The target is a helix-turn-helix transcriptional regulator from Haloarculaceae. Its binding site is a largely helical surface flanked by loops, and the binder is a 119-residue nanobody. All structures and binding effects described here are computed, and none has been measured.

Target sequence: MATDTKPEDPSDEAHVTDEHVLVSVLGDHPKTKILATFVGNPEMDFNVTEIADYANLKRDTVYKYLDTLKGWGLIEETRRVGNSQMYALNTENDANEAFAKFEWELLTHLGDKEQAGELDDQNNPLP

Starting nanobody: QVQLVESGGGLVQPGGSLRLSCAASGSTSSIKIMGWYRQAPGEQRESVASMLNEKFTFYADSVKGRFTISRDNAKNTVALQMNSLKPEDTAVYYCHAISYYRGRVTSYWGQGTQVTVSS

Computed backbone of the complex, before any changes:
């Protein structure tokens, strides 16, 4: 059996994209937050409430921007659970892989700078 | 903080295989990347394989098709299956993790495990 158990329960780990490097570099826009949620969880599907919780957005905002991401083929509908439509990352879209690679390259680059002592308080603040 | 412990290194003949494992402990929830670097004597440390998650993995060109990074039986453990080993794969292999939390990027390194490919 596929073991695509959701690694994080939204009620236990709310707002997982509030502290996301993609949001930091690209800006705090709902589409960035939504896409970051899916790229971080490529084997899972979510309903709108779960997307809203993970992305720290209101449901109305998720509805508004989800249509665009679907239209571009980045997010796709998977199944319905009762009255809830579920959505997942389109893992066959090369743009999603490129986006994930961008995150990886960025984190790796920032890790190198951190180790070299090249990040200041603005870019890597200490408590 | 995060501690990383590697295992599985050793001596192997060319064409052989080894499997490295790395276990992370401590404050692991902020880890975004786990992966492997290697460093041969007199050379710079280089990325070998990295895992952002089970779908998105990245490899150095020199190891593609021969090495596979995967999650071991625990969420905080990654493995590197190294097949068709060559003498040029001889190096100290380091487990590496990058965390991102509240705008802070932190790198963590294991102690390293020696892999020697020699007849």
């Amino acid at each position: 059996m596929a073991t695509d158990t959701k690694p994080e329960d939204p009620s236990d780990e709310a707002h997982v994209t509030d502290e996301h490097v993609l949001v930091s570099v690209l800006g705090d826009h709902p589409k960035t937050k939504i896409l970051a949620t899916f790229v971080g969880n490529p084997e899972m599907d979510f309903n709108v409430t779960e997307i809203a919780d993970y992305a720290n957005l209101k449901r109305d905002t998720v509805y508004k921007y989800l249509d665009t991401l679907k239209g571009w083929g980045l997010i796709e509908e998977t199944r319905r659970v009762g009255n809830s439509q579920m959505y997942a990352l389109n893992t066959e879209n090369d743009a999603n892989e490129a986006f994930a690679k961008f995150e990886w390259e960025l984190l790796t680059h920032l890790g190198d700078k951190e180790q070299a002592g090249e990040l200041d308080d603005q870019n890597n603040p200490l408590p | 903080q995060v501690q990383l412990v590697e295992s599985g290194g050793g001596l192997v003949q060319p064409g052989g295989s080894l499997r490295l494992s790395c276990a992370a402990s401590g404050s692991t929830s902020s880890i975004k990347i786990m992966g492997w670097y290697r460093q041969a004597p007199g050379e710079q440390r280089e990325s070998v394989a990295s895992m952002l998650n089970e779908k998105f993995t990245f490899y150095a060109d020199s190891v593609k098709g021969r090495f596979t990074i995967s999650r071991d039986n625990a969420k905080n453990t990654v493995a590197l299956q190294m097949n068709s080993l060559k003498p040029e794969d001889t190096a100290v292999y380091y487990c590496h993790a990058i965390s991102y939390y509240r705008g802070r990027v932190t790198s963590y390194w294991g102690q390293g495990t020696q892999v020697t490919v020699s007849s």

Numbering is sequential along each chain, not an antibody scheme. Residues are the nanobody's unless marked as the target's. At the start, its three binding loops, CDR1, CDR2 and CDR3, meet the target helix bearing Ala100, Trp104 and Leu107, and CDR3 also reaches target Glu19 and Asn124.

## Mutant 1

What does p.Met34Ile/p.Tyr100Leu do to the starting design?

Prediction: The computed effect is neutral, so the start remains the running best. In CDR3, Tyr100 lies against target Glu19, His20, Val21 and Leu107 and hydrogen-bonds to target Ser24. Leucine keeps only target Glu19 and adds target Leu126. Position 34, in CDR1, makes no steady contact either way.

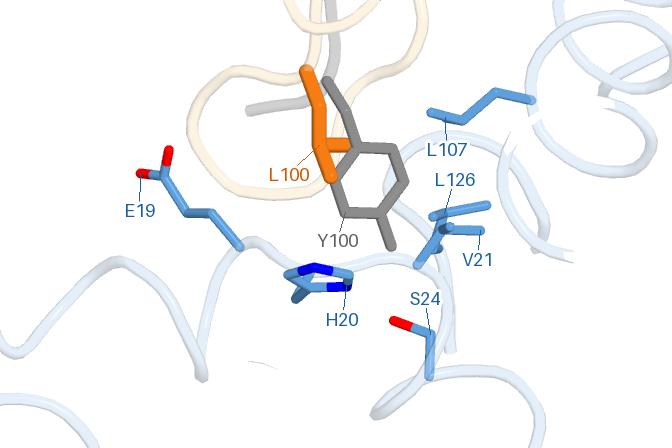
The p.Tyr100Leu mutation, old side chain gray and new orange, with target residues including Glu19 and Leu126 in blue. Dashes in these pictures mark polar contacts in a single prediction; the text counts only contacts that most of the models share.

## Mutant 2

How does p.Lys55His/p.Tyr100Phe compare?

Prediction: Predicted affinity is about unchanged, and neither mutation is kept. In a shifted pose, CDR2's His55 retains target Pro42 and Thr91 and adds a hydrogen bond to target Glu43. Phe100 preserves the ring's packing but lacks the hydroxyl that bonded to target Ser24.

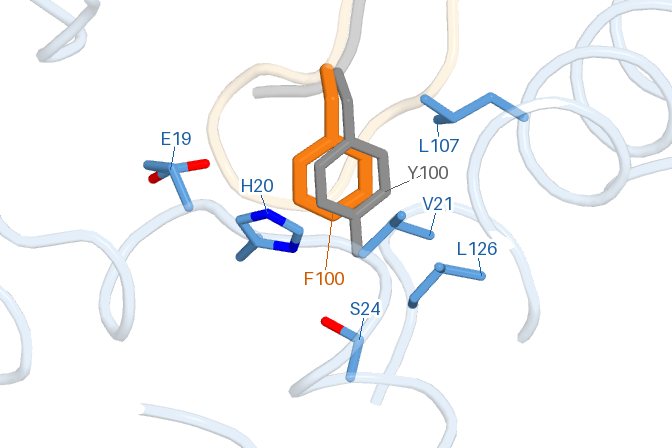
The p.Tyr100Phe mutation with target His20, Val21 and Ser24.

## Mutant 3

What follows from p.Tyr100Lys/p.Gly103Leu?

Prediction: The predicted effect is strongly negative. CDR3 trades an aromatic ring for a charge and gains bulk at Gly103, whose backbone bonded to target Glu19. No reliable pose emerges, so the new contacts are unknown.

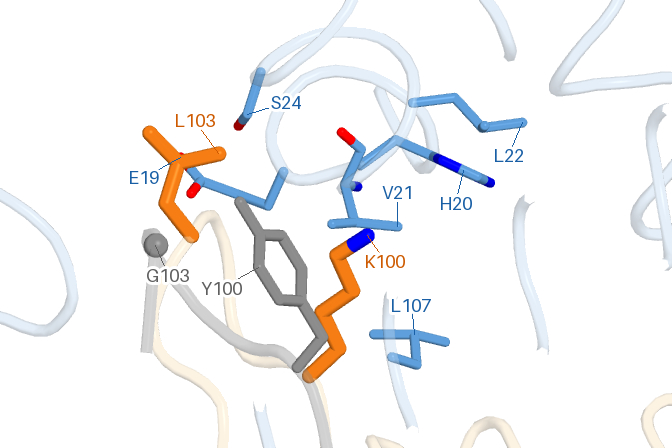
The p.Tyr100Lys/p.Gly103Leu mutant overlaid on the earlier pose, with target Glu19, Val21 and Leu107.

## Mutant 4

What happens with p.Thr28Val/p.Met34Ile?

Prediction: Predicted affinity is higher, making this the running best. Neither CDR1 position steadily touches the target before or after, so the effect may be indirect, perhaps through loop shape. In CDR2, Leu52 gains target Trp104 and Asn53 gains target Gly40 and a hydrogen bond to target Glu103, while Lys55 and Phe56 lose some packing.

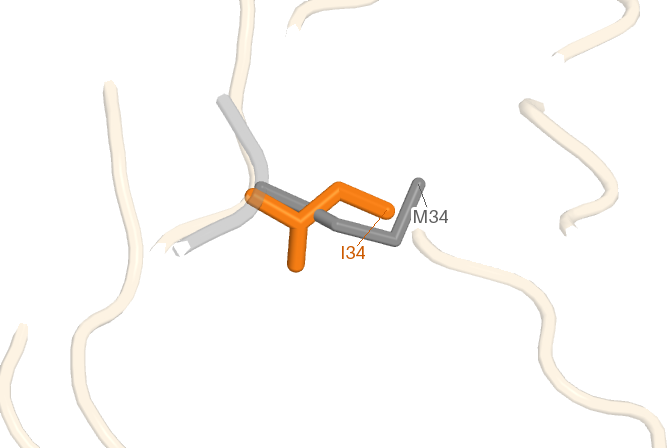
The p.Met34Ile mutation, with no target residue near enough to draw.

## Mutant 5

How does p.Gly103Leu/p.Ser107Asn fare?

Prediction: Predicted affinity is far lower than the running best's. The pose shifts, and Leu103 rests against target Glu19 and Pro127 without glycine's backbone hydrogen bond. Also in CDR3, position 107 leaves target Glu114 and Gln115 for target Gly111. The recent gains at Leu52 and Asn53 disappear.

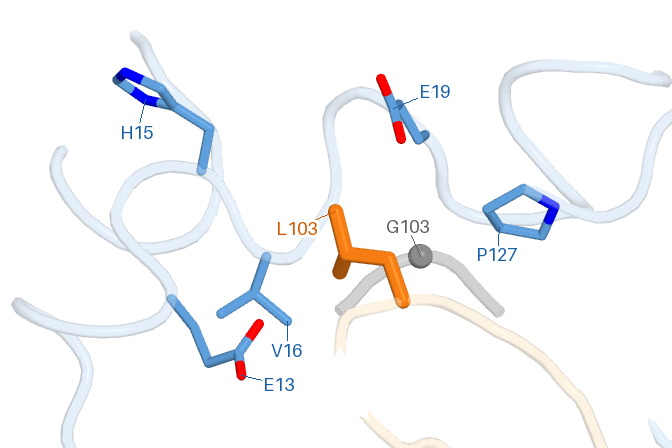
The p.Gly103Leu mutation with target Glu19 and Pro127, the old binder overlaid on the new pose.

## Mutant 6

What about p.Ile98Leu/p.Val105Ser?

Prediction: A large negative effect is predicted. These CDR3 positions originally cover target Leu107 and Leu110. The nanobody now sits differently, with Leu98 only grazing the target and Ser105 bonding to the backbone of target Thr17 and Glu19. Lost hydrophobic packing along the helix is a plausible cause.

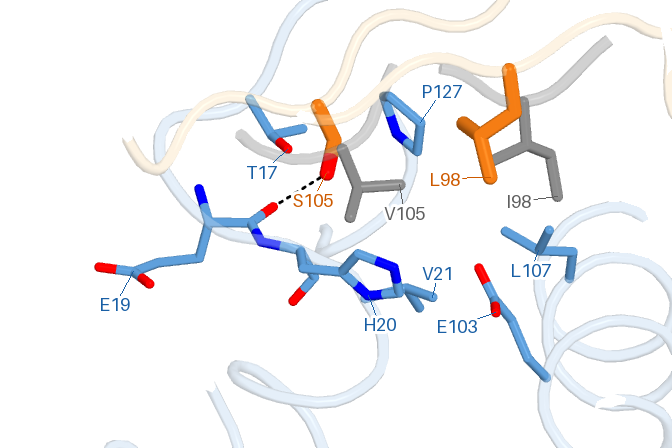
The p.Ile98Leu/p.Val105Ser mutations with target Thr17, Glu19 and Leu107, the old binder overlaid on the new pose.

## Mutant 7

What is the effect of p.Ile98Leu/p.Tyr100Phe?

Prediction: Predicted affinity is much lower. Both side chains keep their packing partners, but the hydrogen bond to target Ser24 goes, as does Asn53's to target Glu103. Phe100 was tolerated in mutant 2, which casts suspicion on leucine's different branching at 98, though the backgrounds differ.

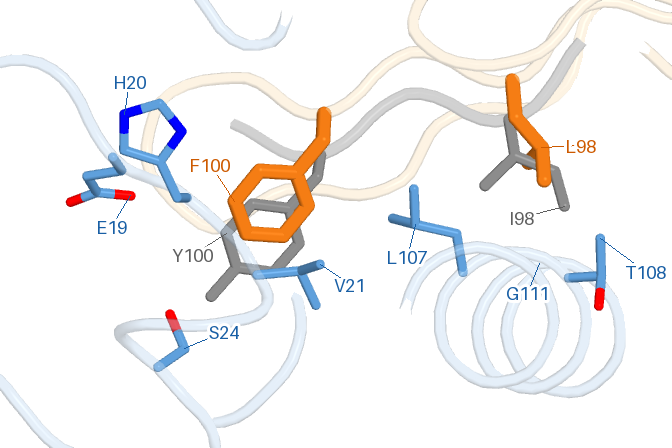
The p.Ile98Leu/p.Tyr100Phe mutations with target Val21, Ser24 and Leu107.

## Mutant 8

Where does p.Phe58Ile/p.Tyr100Lys lead?

Prediction: The predicted effect is sharply negative. Two aromatic rings go, including CDR2's Phe58, which lay against target Lys101 and Trp104. As in mutant 3, the nanobody cannot be placed with confidence, suggesting that lysine is a poor match for the partly nonpolar patch under position 100.

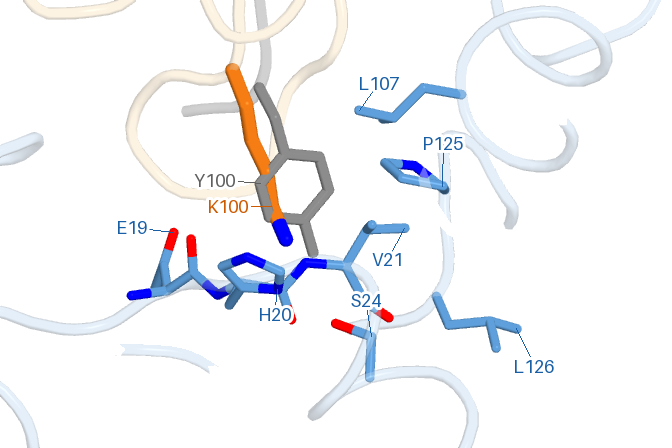
The p.Tyr100Lys mutation overlaid on the earlier pose, with target Glu19, Val21 and Leu107.

## Mutant 9

What does p.Ser29Tyr/p.Ile33Trp change?

Prediction: This CDR1 pair leaves predicted affinity far lower. Position 29, previously without steady contact, just brushes target Ala2 and Thr3. Ile33 spanned target Trp104 and Leu107, whereas Trp33 meets target Ala100 and Trp104. Its bulk may drive the pose shift, in which Lys32 also loses target Leu107.

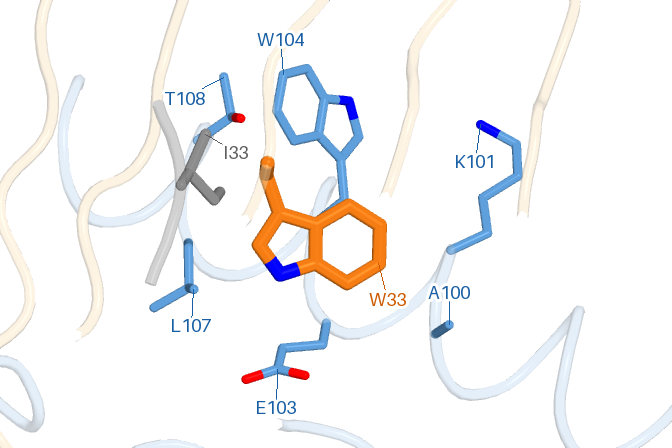
The p.Ile33Trp mutation with target Ala100, Trp104 and Leu107.

## Mutant 10

How does the design respond to p.Phe58Tyr/p.Ile98Leu?

Prediction: The predicted effect is negative and large. Tyr58 keeps target Trp104 but loses target Lys101, Leu98 adds target Gly111, and the hydrogen bonds from Ser50 to target Trp104 and Asn53 to target Val39 vanish. All three Leu98 mutants fare badly, although none tests it alone.

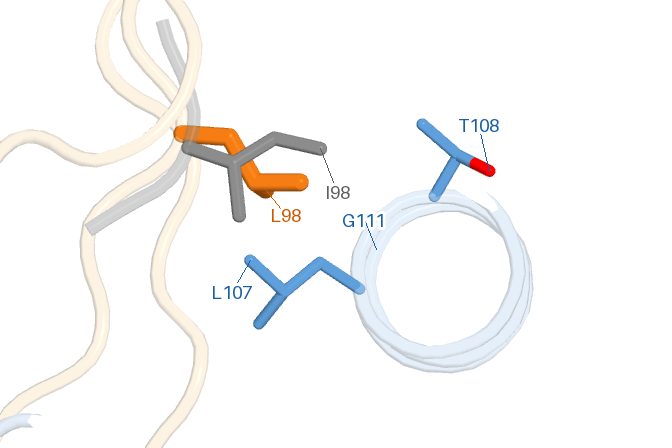
The p.Ile98Leu mutation with target Leu107, Thr108 and Gly111.

## Mutant 11

What comes of p.Ser50Arg/p.Arg104Tyr?

Prediction: Predicted affinity is lower. In CDR2, Ser50's hydrogen bond to target Trp104 gives way to arginine packing there and bonding to target Thr108. In CDR3, Tyr104 adds packing with target Lys6, Pro7 and Pro125 but, being uncharged, loses the salt bridge to target Asp121. The pose shifts, and Asn53's hydrogen bonds break.

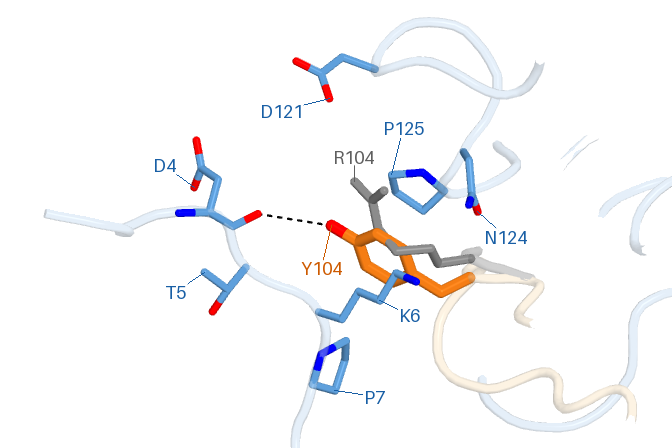
The p.Arg104Tyr mutation with target Lys6, Pro7 and Asp121.

## Mutant 12

How does p.Ser29Thr/p.Arg102Phe perform?

Prediction: A strongly negative effect is predicted. Position 29 still has no steady contact. CDR3's Phe102 stays against target Glu19 but loses the backbone hydrogen bond, and Lys55 loses its salt bridge to target Glu43. Removing a positive charge beside a glutamate may contribute.

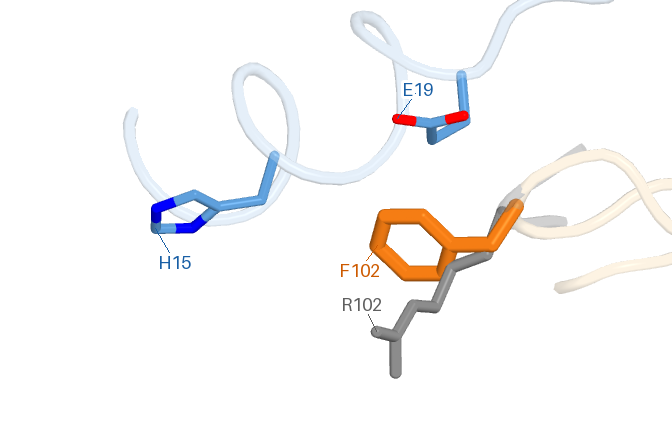
The p.Arg102Phe mutation with target His15 and Glu19.

## Mutant 13

What results from p.Ser29Met/p.Ser50Leu?

Prediction: Predicted affinity comes out much lower. Met29 finds no steady partner. Leu50 touches target Lys101 and Trp104 but cannot supply serine's hydrogen bond. The pose shifts, and both Lys32 and Ile33 lose target Leu107.

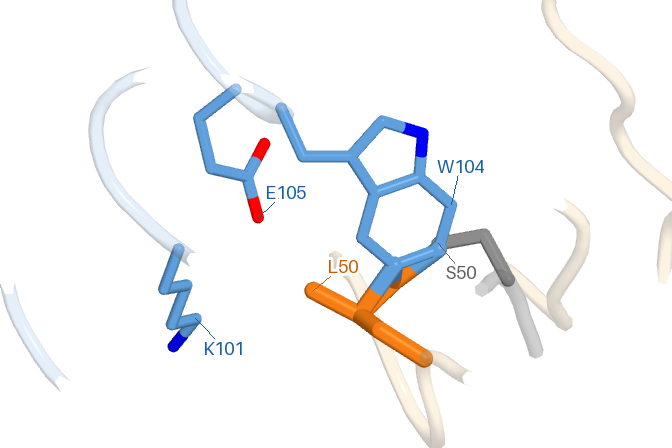
The p.Ser50Leu mutation with target Lys101, Trp104 and Glu105.

## Mutant 14

What does p.Ser30Trp/p.Gly103Met do?

Prediction: Predicted affinity is roughly level, and the running best stays. CDR1's Trp30 skims target Glu13. Met103 gives up the backbone bond to target Glu19 and grazes target Asn124 and Pro125. Size alone at 103 therefore seems unlikely to explain mutants 3 and 5.

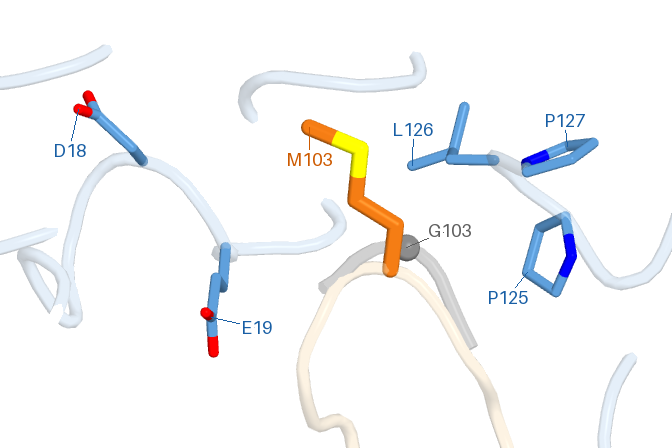
The p.Gly103Met mutation with target Glu19 and Pro125.

## Mutant 15

How does p.Leu52Arg/p.Gly103Ala turn out?

Prediction: The predicted effect is heavily negative. Ala103 keeps the backbone bond to target Glu19. Arg52 forms a salt bridge with target Glu103 and bonds to target Gly40, but loses leucine's packing on target Ala100 and Trp104. The pose shifts and Asn53's bonds break, so the new polar contacts apparently fail to compensate.

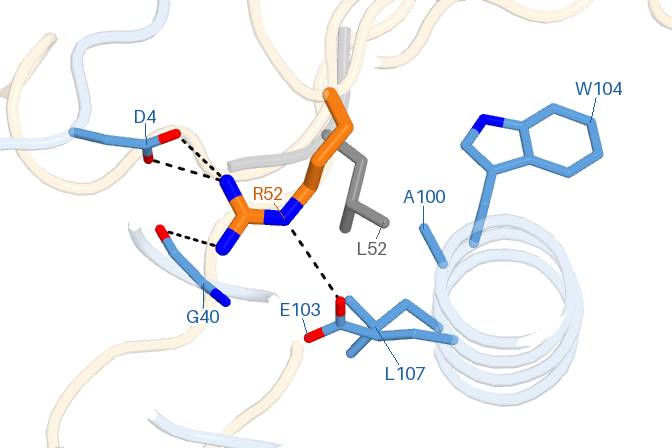
The p.Leu52Arg mutation with target Gly40, Glu103 and Trp104.

## Mutant 16

What about p.Ser50Tyr/p.Thr106Ser?

Prediction: Far lower affinity is predicted. CDR3's position 106 only brushes target Glu114 either way. Tyr50 hydrogen-bonds to target Lys101 and lies against target Trp104, which Leu52 and Phe58 no longer touch. With arginine and leucine also in losing mutants, position 50 seems to have little spare room.

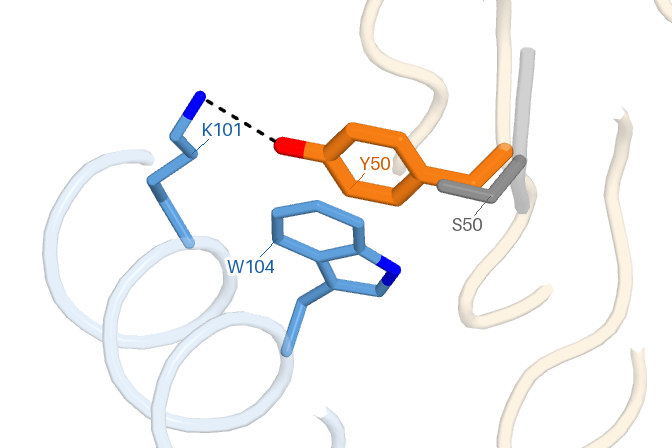
The p.Ser50Tyr mutation with target Lys101 and Trp104.

## Mutant 17

What happens with p.Glu54Gly/p.Ser107Thr?

Prediction: The predicted effect is positive, and both mutations are kept. Thr107 retains serine's backbone bond to target Glu114 and its packing on target Gln115, and adds a side-chain bond to that glutamate. CDR2's Glu54 had no steady contact, while Gly54 grazes target Glu43, so removing the charge may ease repulsion. Either mutation could be responsible.

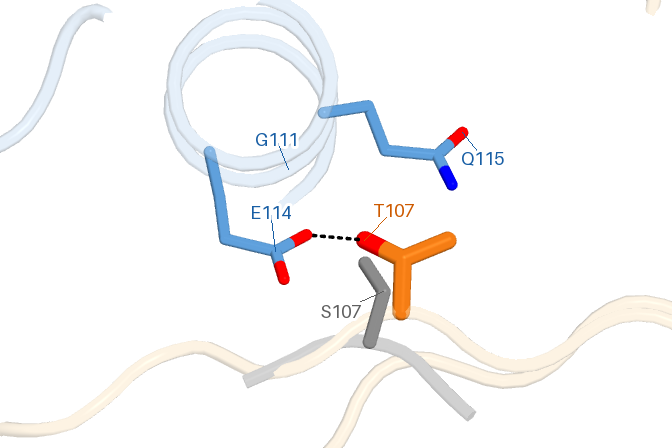
The p.Ser107Thr mutation with target Gly111, Glu114 and Gln115.

## What does this target want from a binder?

Mutant 17 is the overall best, carrying p.Thr28Val/p.Met34Ile/p.Glu54Gly/p.Ser107Thr. Its interface is confidently modelled, and its predicted affinity is far higher than the start's.

Final nanobody: QVQLVESGGGLVQPGGSLRLSCAASGSVSSIKIIGWYRQAPGEQRESVASMLNGKFTFYADSVKGRFTISRDNAKNTVALQMNSLKPEDTAVYYCHAISYYRGRVTTYWGQGTQVTVSS

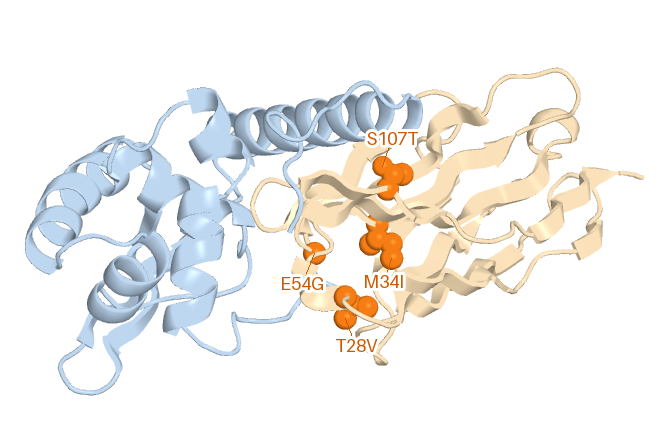
The final complex, target pale blue and binder pale orange, with side chains that differ from the start as orange spheres.

The predictions favor close hydrophobic cover of target Ala100, Trp104, Leu107 and Leu110, supplied by the nanobody's aliphatic Ile33, Leu52, Ile98 and Val105 and aromatic Phe56, Phe58 and Tyr100. They also favor a small hydrogen-bonding residue at 50, beside target Trp104.

Polar contacts ring this core: Asn53 with target Val39 and Glu103, Lys55 and Arg71 with target Glu43, Arg102 with target Glu19, Arg104 with target Asn124, and Thr107 with target Glu114.

The predictions disfavor large side chains at 50, tryptophan at 33, arginine at 52, leucine at 98 or 103, lysine at 100, phenylalanine at 102 and serine at 105. Because mutations come in pairs, each preference is an inference. The predicted gains come from modest changes around the edge that leave the core side chains in place.